The binder covered a largely hydrophobic surface on an anti-sigma factor from Verrucomicrobiota, made up of helical segments and a short loop, with charged residues along one edge. The binder was a helical minibinder of 83 residues, and the target sequence may represent a single domain of its protein.

Target sequence: MNFEEFQNQSRLYVIGALDPEELEEFERARKKFGKKAEKCITECYGLHEAFALSLRPAKASAAIKERLMSMVRARKEA

Starting binder: SLRELLERLYAILQKDELSKEDIKAVGLALTNPEATGAMKDAHRNSPDMRALIGAVAEKFAEKLGEWQKEVAEKHAKNLAEHN

Computed backbone of the complex, before any changes:
């Protein structure tokens, strides 16, 4: 895989969205790119940590969830 | 707009069967540096957007965990059948 593909896979790697076969391929590419890969992965962990902070204190109101479900139902009917 | 993106992602996450491609598309969208920046700004400035961001993120975490469990079960089954 090229480095652009590796960057995308690194974002998936840090959130745990790679299956076993993809993880093997990712680890081979990680060795290939060396320090460049390690810097990339470190940056992805930084983004994931910032996003995880958004998850933790968020309390979705029943009204917001109901509105979102209405939109999902409307798209199915259309 | 960020609202339209989040609403679209939530609709994807409501599908009865999420593919690996669906999980990856949502994950890449939510970890995009430009989107992350916009979400931080919206989270700070709008209680409504904060709630929407939380709803999408909560649902994604739920579906990702389900997918990870399914993948692990299939992998273990495949190893058992070959060994």
């Amino acid at each position: 895989m090229n480095f652009e593909e590796f960057q995308n896979q690194s974002r998936l790697y840090v959130i745990g969205a790679l299956d076993p076969e993809e993880l093997e391929e990712f680890e081979r590419a990680r060795k290939k790119f060396g320090k460049k890969a390690e810097k990339c992965i470190t940056e992805c962990y930084g983004l994931h940590e910032a996003f995880a902070l958004s998850l933790r204190p968020a309390k979705a109101s029943a009204a917001i969830k109901e509105r979102l479900m209405s939109m999902v139902r409307a798209r199915k009917e259309a | 707009s960020l609202r339209e993106l989040l609403e679209r992602l939530y609709a994807i996450l409501q599908k009865d069967e999420l593919s690996k491609e669906d999980i990856k598309a949502v994950g890449l969208a939510l970890t995009n540096p430009e989107a992350t920046g916009a979400m931080k700004d919206a989270h700070r400035n709008s209680p409504d957007m904060r709630a929407l961001i939380g709803a999408v993120a909560e649902k994604f975490a739920e579906k990702l965990g389900e997918w990870q469990k399914e993948v692990a079960e299939k992998h273990a089954k495949n190893l058992a059948e070959h060994n």

All structures were computer models, and all effects on binding were predicted from them rather than measured. At the start, binder helix 2 lay against target Arg11, Leu12 and Glu22, and helix 3 against target Leu47 and Phe51. Helix 4 reached from target Leu55 to the stretch between Ile15 and Pro20, while helix 1 met the target's C-terminal region. Each round changed the best binder so far, called the template, and was compared with it.

In round 1, leucine 18, a binder loop residue with no stable target contact, was changed to valine. The target was predicted to be engaged about as well as by the template, which was retained. Valine also stayed clear of the target, which probably explains the tolerance, although binder Ile53 picked up a contact with target Leu55.

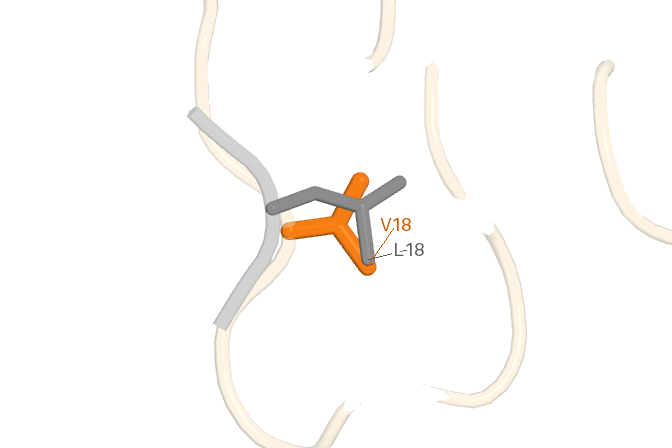
Leucine 18 to valine, with the old side chain in gray and the new in orange; target residues, blue in close-ups, are too distant to appear. Throughout, dashed lines are the polar contacts of just the one model drawn; some don't hold up in repeat predictions, and the text doesn't count them.

Round 2 changed lysine 40 to methionine and glycine 54 to asparagine. The lysine had no consistent target partner, and the glycine only grazed target Ala58. Predicted affinity improved, and both changes were carried forward. Met40 lay against target Ala50 and Phe51, and Asn54 against target Ala58. Binder Thr31 and Thr36 gained nonpolar contacts, while binder Leu30 and Ala57 lost some. An uncharged, flexible methionine plausibly suited the hydrophobic patch, but neither change was tested alone.

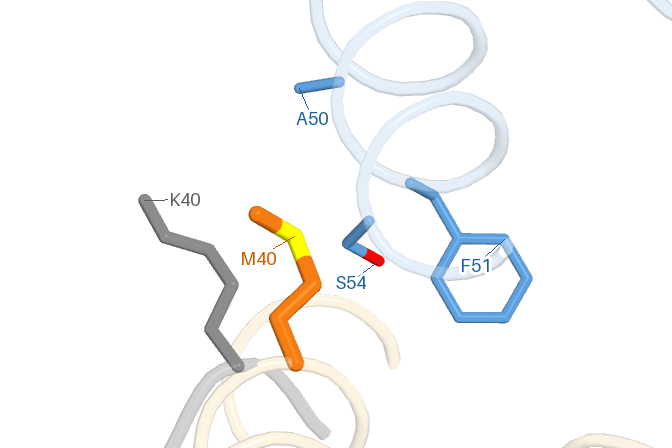
Lysine 40 to methionine, beside target Ala50, Phe51 and Ser54.

In round 3, methionine 39, which rested on target Phe51, was changed to valine. This seemed to diminish modelled affinity, and methionine was kept. Valine scarcely reached Phe51, and binder Thr36 and Ile53 also lost contact with that ring, although binder Leu30 regained it. The short, branched side chain probably could not fill the same space.

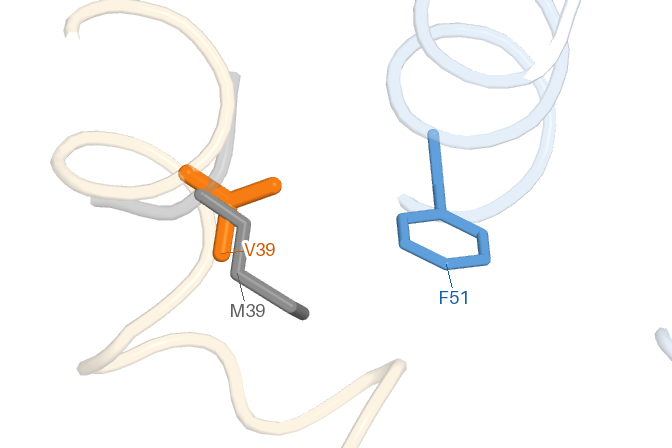
Methionine 39 to valine, beside target Phe51.

Round 4 changed isoleucine 53 to valine and asparagine 54 to isoleucine. Ile53 had contacted target Phe51 and Leu55, and Asn54 target Ala58. The pair was predicted to leave binding essentially unchanged and was not adopted. Val53 kept Phe51 but lost Leu55, whereas Ile54 extended along target Ala58, Lys59 and Ala60. The loss and gain may have cancelled, or both may have mattered little.

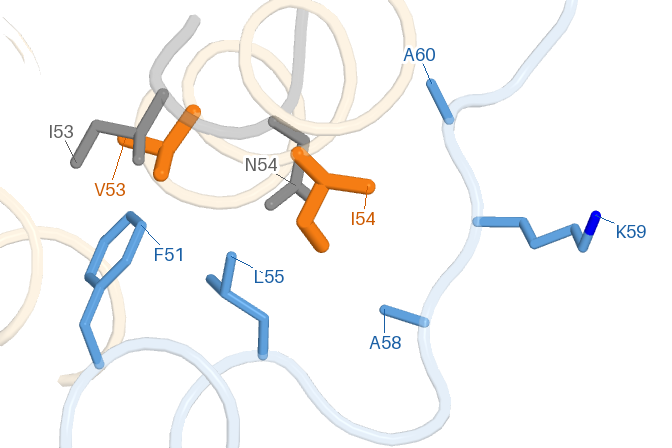
Isoleucine 53 to valine and asparagine 54 to isoleucine, with target Phe51, Leu55 and Ala58 to Ala60.

In round 5, lysine 24 was changed to isoleucine. The lysine had lain against target Leu12 and formed a salt bridge with target Glu22. Computed binding was far weaker than for the template, so lysine stayed. The variant could not be placed reliably on the target. A likely cause is that lysine offers both a hydrocarbon stem and a terminal positive charge, whereas isoleucine cannot pair with glutamate.

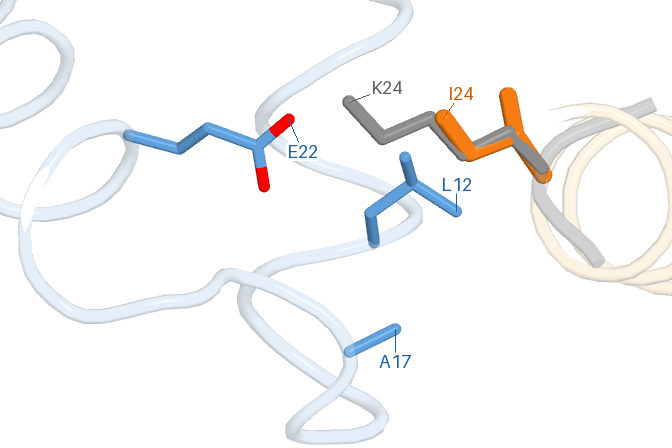
Lysine 24 to isoleucine, with target Leu12, Ala17 and Glu22.

Round 6 changed asparagine 54, which contacted target Ala58, to tryptophan. The modelled variant engaged the target about as well as the template and was set aside. The large ring spread over target Leu55, Ala58, Lys59 and Ala60, suggesting that covering more of this stretch brought little benefit.

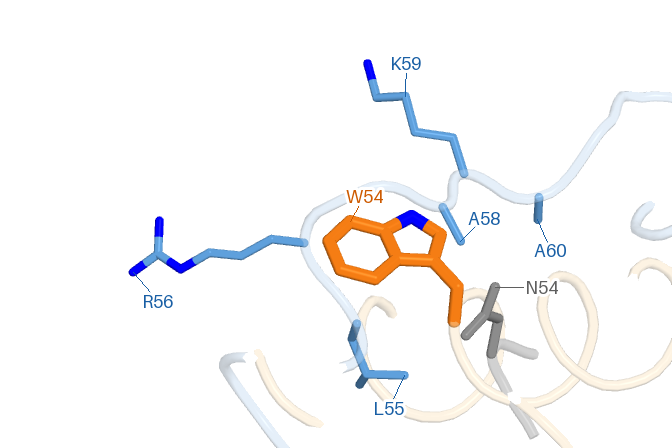
Asparagine 54 to tryptophan, with target Leu55, Arg56 and Ala58 to Ala60.

Round 7 changed asparagine 32 to aspartate and threonine 36 to valine. The asparagine had brushed target Arg11, and the threonine had sat on target Leu47 and Phe51. Computed affinity was classed as improved, and both changes entered the template. Each new residue kept the same partners, while binder Leu28 lost its packing against Arg11. Valine replaces a hydroxyl with a methyl group, which may have suited the nonpolar patch, and aspartate put a negative charge near the arginine. Their contributions were not separated.

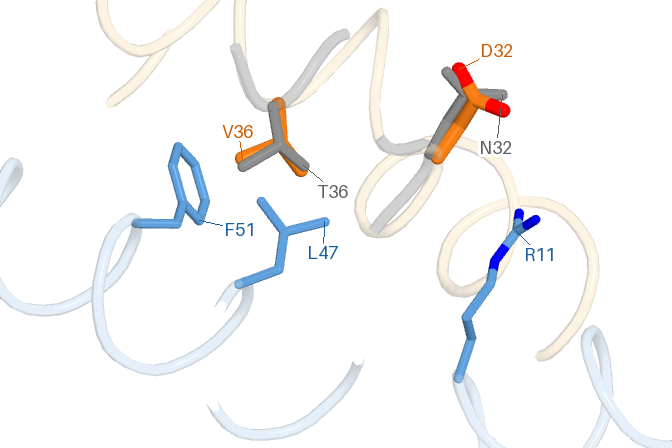
Asparagine 32 to aspartate and threonine 36 to valine, with target Arg11, Leu47 and Phe51.

In round 8, glutamine 68, which hydrogen-bonded to the backbone of target Gly16, was changed to threonine. The change appeared to lower predicted affinity and was dropped. Threonine made only marginal contact with Gly16, presumably because it was too short to form the same bond.

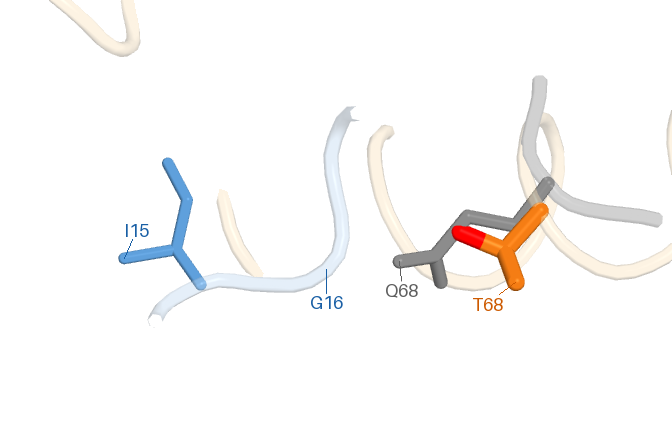
Glutamine 68 to threonine, beside target Ile15 and Gly16.

Round 9 changed aspartate 32, then in light contact with target Arg11, to tryptophan. The calculations predicted about the same binding, and aspartate remained. Tryptophan lay against Arg11, while binder His43 lost a hydrogen bond to the backbone of target Ser54. Aromatic packing on the arginine may have substituted for a loose charge attraction.

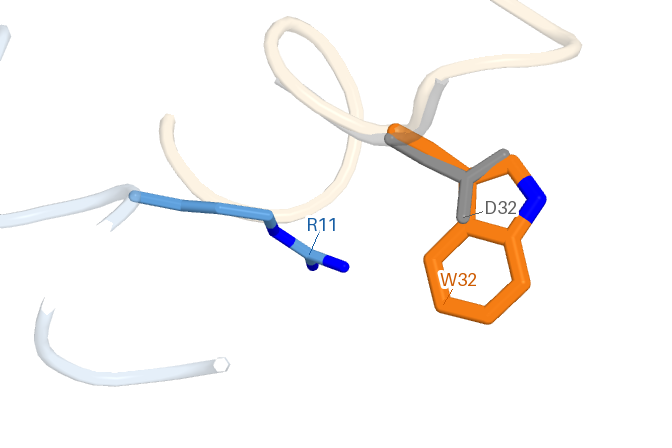
Aspartate 32 to tryptophan, beside target Arg11.

In round 10, asparagine 54, by then only skimming target Leu55 and Ala58, was changed to histidine. Predicted binding was weaker than for the template, which was kept. Histidine settled against Leu55, and binder Leu28 regained its packing with target Arg11. These contacts did not explain the decline, and bulk alone was an unlikely cause, since an earlier template had tolerated tryptophan here.

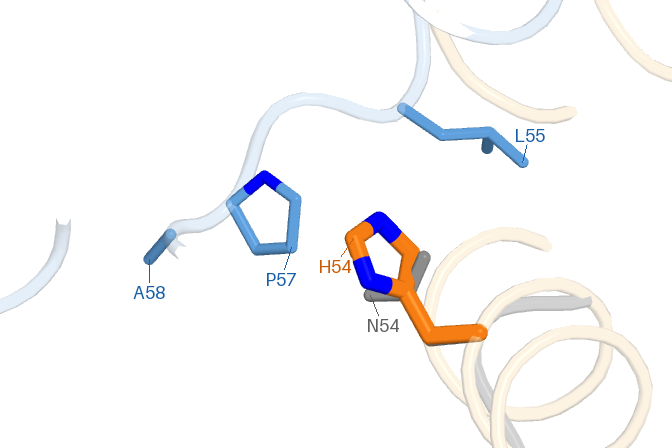
Asparagine 54 to histidine, with target Leu55, Pro57 and Ala58.

Round 11 changed tryptophan 67, which covered target loop residues Ala17, Leu18 and Asp19, to histidine. The target was predicted to be engaged far less well, and the change was rejected. No dependable arrangement of the complex emerged. The smaller, more polar ring probably could not cover the loop as tryptophan had.

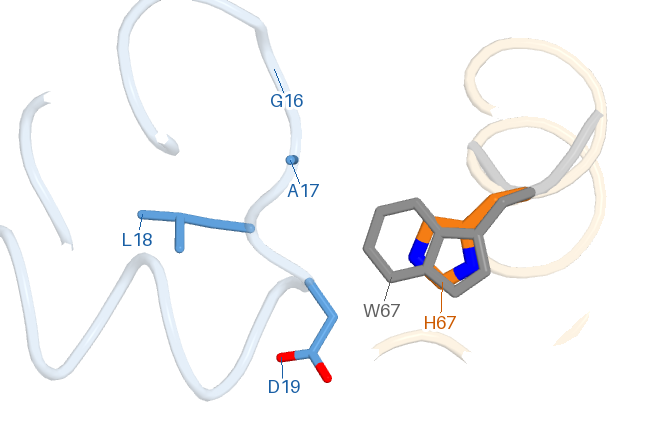
Tryptophan 67 to histidine, superimposed on the template's pose, with target Gly16 to Asp19.

In round 12, tryptophan 67, with the same loop contacts, was changed to threonine. Expected affinity was severely compromised, and tryptophan was retained. The binding geometry was again uncertain. Together, the two replacements suggested that this loop needed a broad, mostly nonpolar surface to rest on.

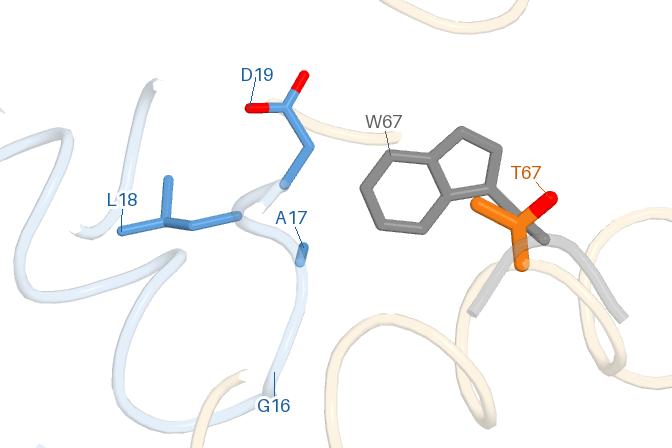
Tryptophan 67 to threonine, superimposed on the template's pose, with target Gly16 to Asp19.

Round 13 changed alanine 29, which had no lasting target contact, to valine. The change seemed to enhance modelled affinity and was carried forward. Valine itself only grazed target Arg11, but the adjacent binder Leu28 once more lay against that arginine. The benefit may have come from subtle repositioning of helix 2, although the same Leu28 contact had also returned in the unfavorable variant of round 10.

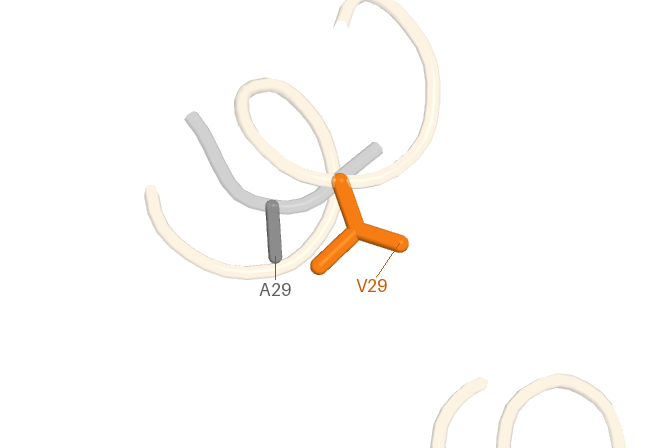
Alanine 29 to valine, with no target residue near enough to be shown.

In round 14, alanine 55, in slight contact with target Lys65, was changed to tyrosine. This was predicted to strengthen binding, and the variant became the template. Tyrosine had no stable target partner, but elsewhere binder Asp32 formed a salt bridge with target Arg11. The effect was probably indirect, perhaps through a shift in how the binder's helices sat together.

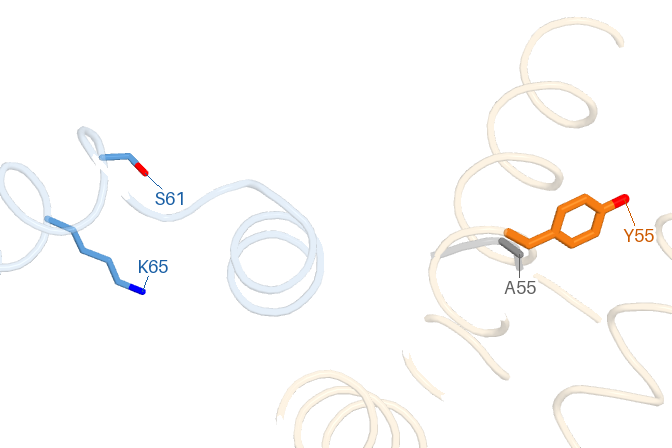
Alanine 55 to tyrosine, with target Ser61 and Lys65.

Round 15 changed alanine 57, which just reached target Leu55, to serine. Computed binding was about the same as for the template, and alanine was kept. Serine made the same faint contact, suggesting that either small side chain could be accommodated.

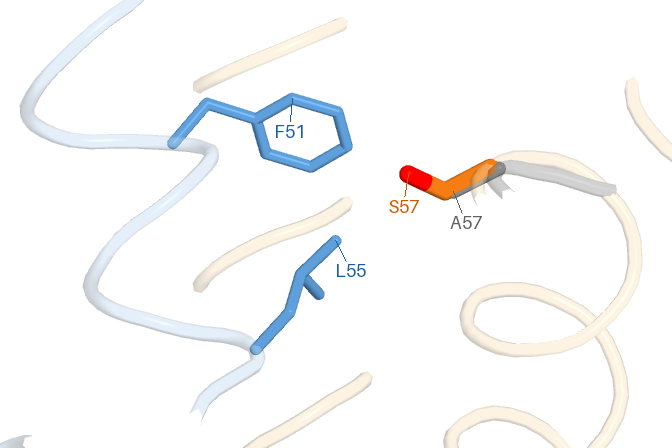
Alanine 57 to serine, with target Phe51 and Leu55.

Round 16 changed glutamine 68 to methionine and histidine 75 to arginine. The glutamine had hydrogen-bonded to the backbone of target Gly16, and the histidine had rested on target Pro20. In the model, the target was engaged far more poorly, and neither change was kept. Arg75 preserved the Pro20 contact, but Met68 merely brushed target Gly16 and Leu18, and binder Trp67 lost its hold on Leu18. Loss of the hydrogen bond was a plausible cause, as in round 8, though arginine may also have contributed.

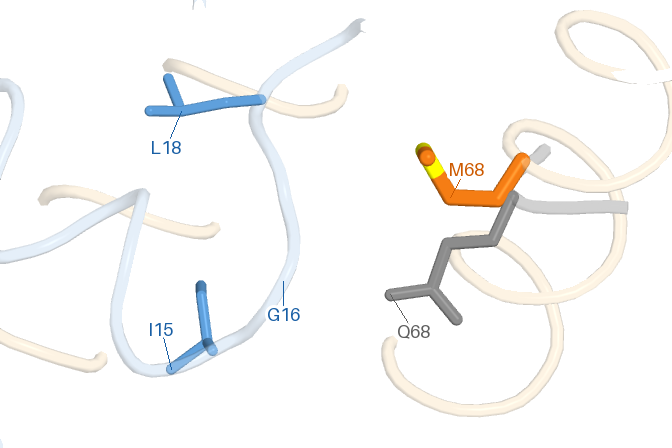
Glutamine 68 to methionine, with target Ile15, Gly16 and Leu18.

In round 17, aspartate 32, now salt-bridged to target Arg11, was changed to proline. Predicted affinity was heavily compromised, so aspartate stayed. Proline lay against Arg11 without pairing with its charge, and the arginine also lost its packing with binder Leu28 and its backbone hydrogen bond with binder Thr31. Besides removing the charge, the rigid proline probably distorted the binder loop.

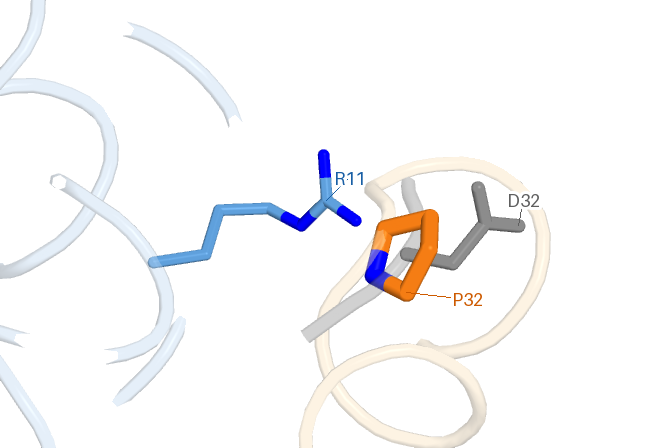
Aspartate 32 to proline beside target Arg11, with the template superimposed on the variant's pose.

Round 18 changed glycine 27, which lightly touched target Leu12 and Ile15, to tyrosine. This appeared to diminish computed affinity sharply, and glycine was retained. The variant had no trustworthy placement on the target. Binder helix 2 probably passed too close to the target here to admit an aromatic ring.

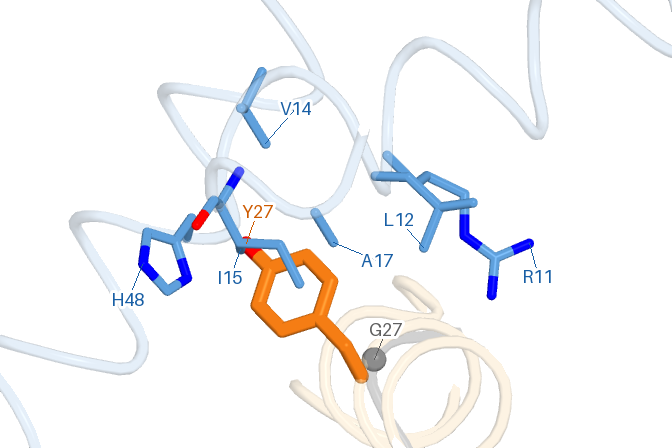
Glycine 27 to tyrosine, superimposed on the template's pose, with target residues including Leu12, Val14, Ile15 and His48.

The best design overall was the template from round 14. It carried alanine 29 to valine, asparagine 32 to aspartate, threonine 36 to valine, lysine 40 to methionine, glycine 54 to asparagine and alanine 55 to tyrosine. It was predicted to bind far better than the starting binder, and its interface was modelled with confidence.

Final binder: SLRELLERLYAILQKDELSKEDIKAVGLVLTDPEAVGAMMDAHRNSPDMRALINYVAEKFAEKLGEWQKEVAEKHAKNLAEHN

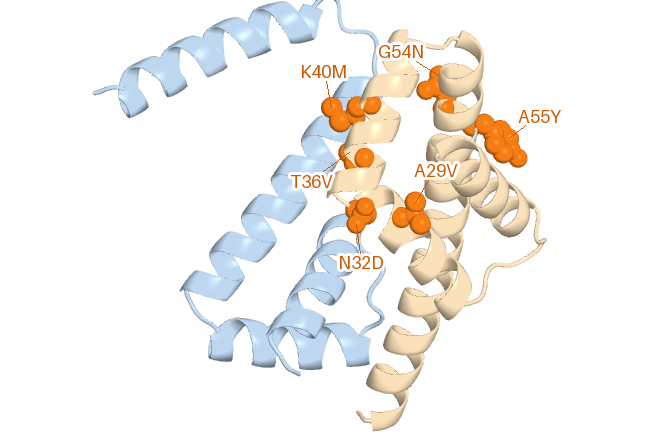
The final complex, with the target in pale blue, the binder in pale orange and side chains that differ from the start as orange spheres.

Overall, the predictions favored a binder that combined hydrophobic coverage with well-placed polar groups. The target patch of Leu47, Ala50 and Phe51 was best met by nonpolar binder residues: Pro33, Val36, Ile53 and the long side chains of Met39 and Met40. The target stretch from Ile15 to Pro20 favored a large aromatic at binder position 67 and a side chain at 68 able to hydrogen-bond to its backbone, flanked by binder Phe60, Leu64, Val71 and His75. At the charged edge, binder Lys20 paired with target Asp19 and Glu22, and binder Lys24 with Glu22, while target Arg11 was held by binder Leu28, Thr31 and Asp32. Binder Val29 and Tyr55 were also favored, apparently for indirect reasons.

The predictions disfavored a bulky residue at binder position 27, proline at 32, histidine at 54, loss of the lysine at 24, and shorter side chains at 39, 67 or 68. Extra contact with target Ala58 to Ala60 brought no evident gain in predicted binding.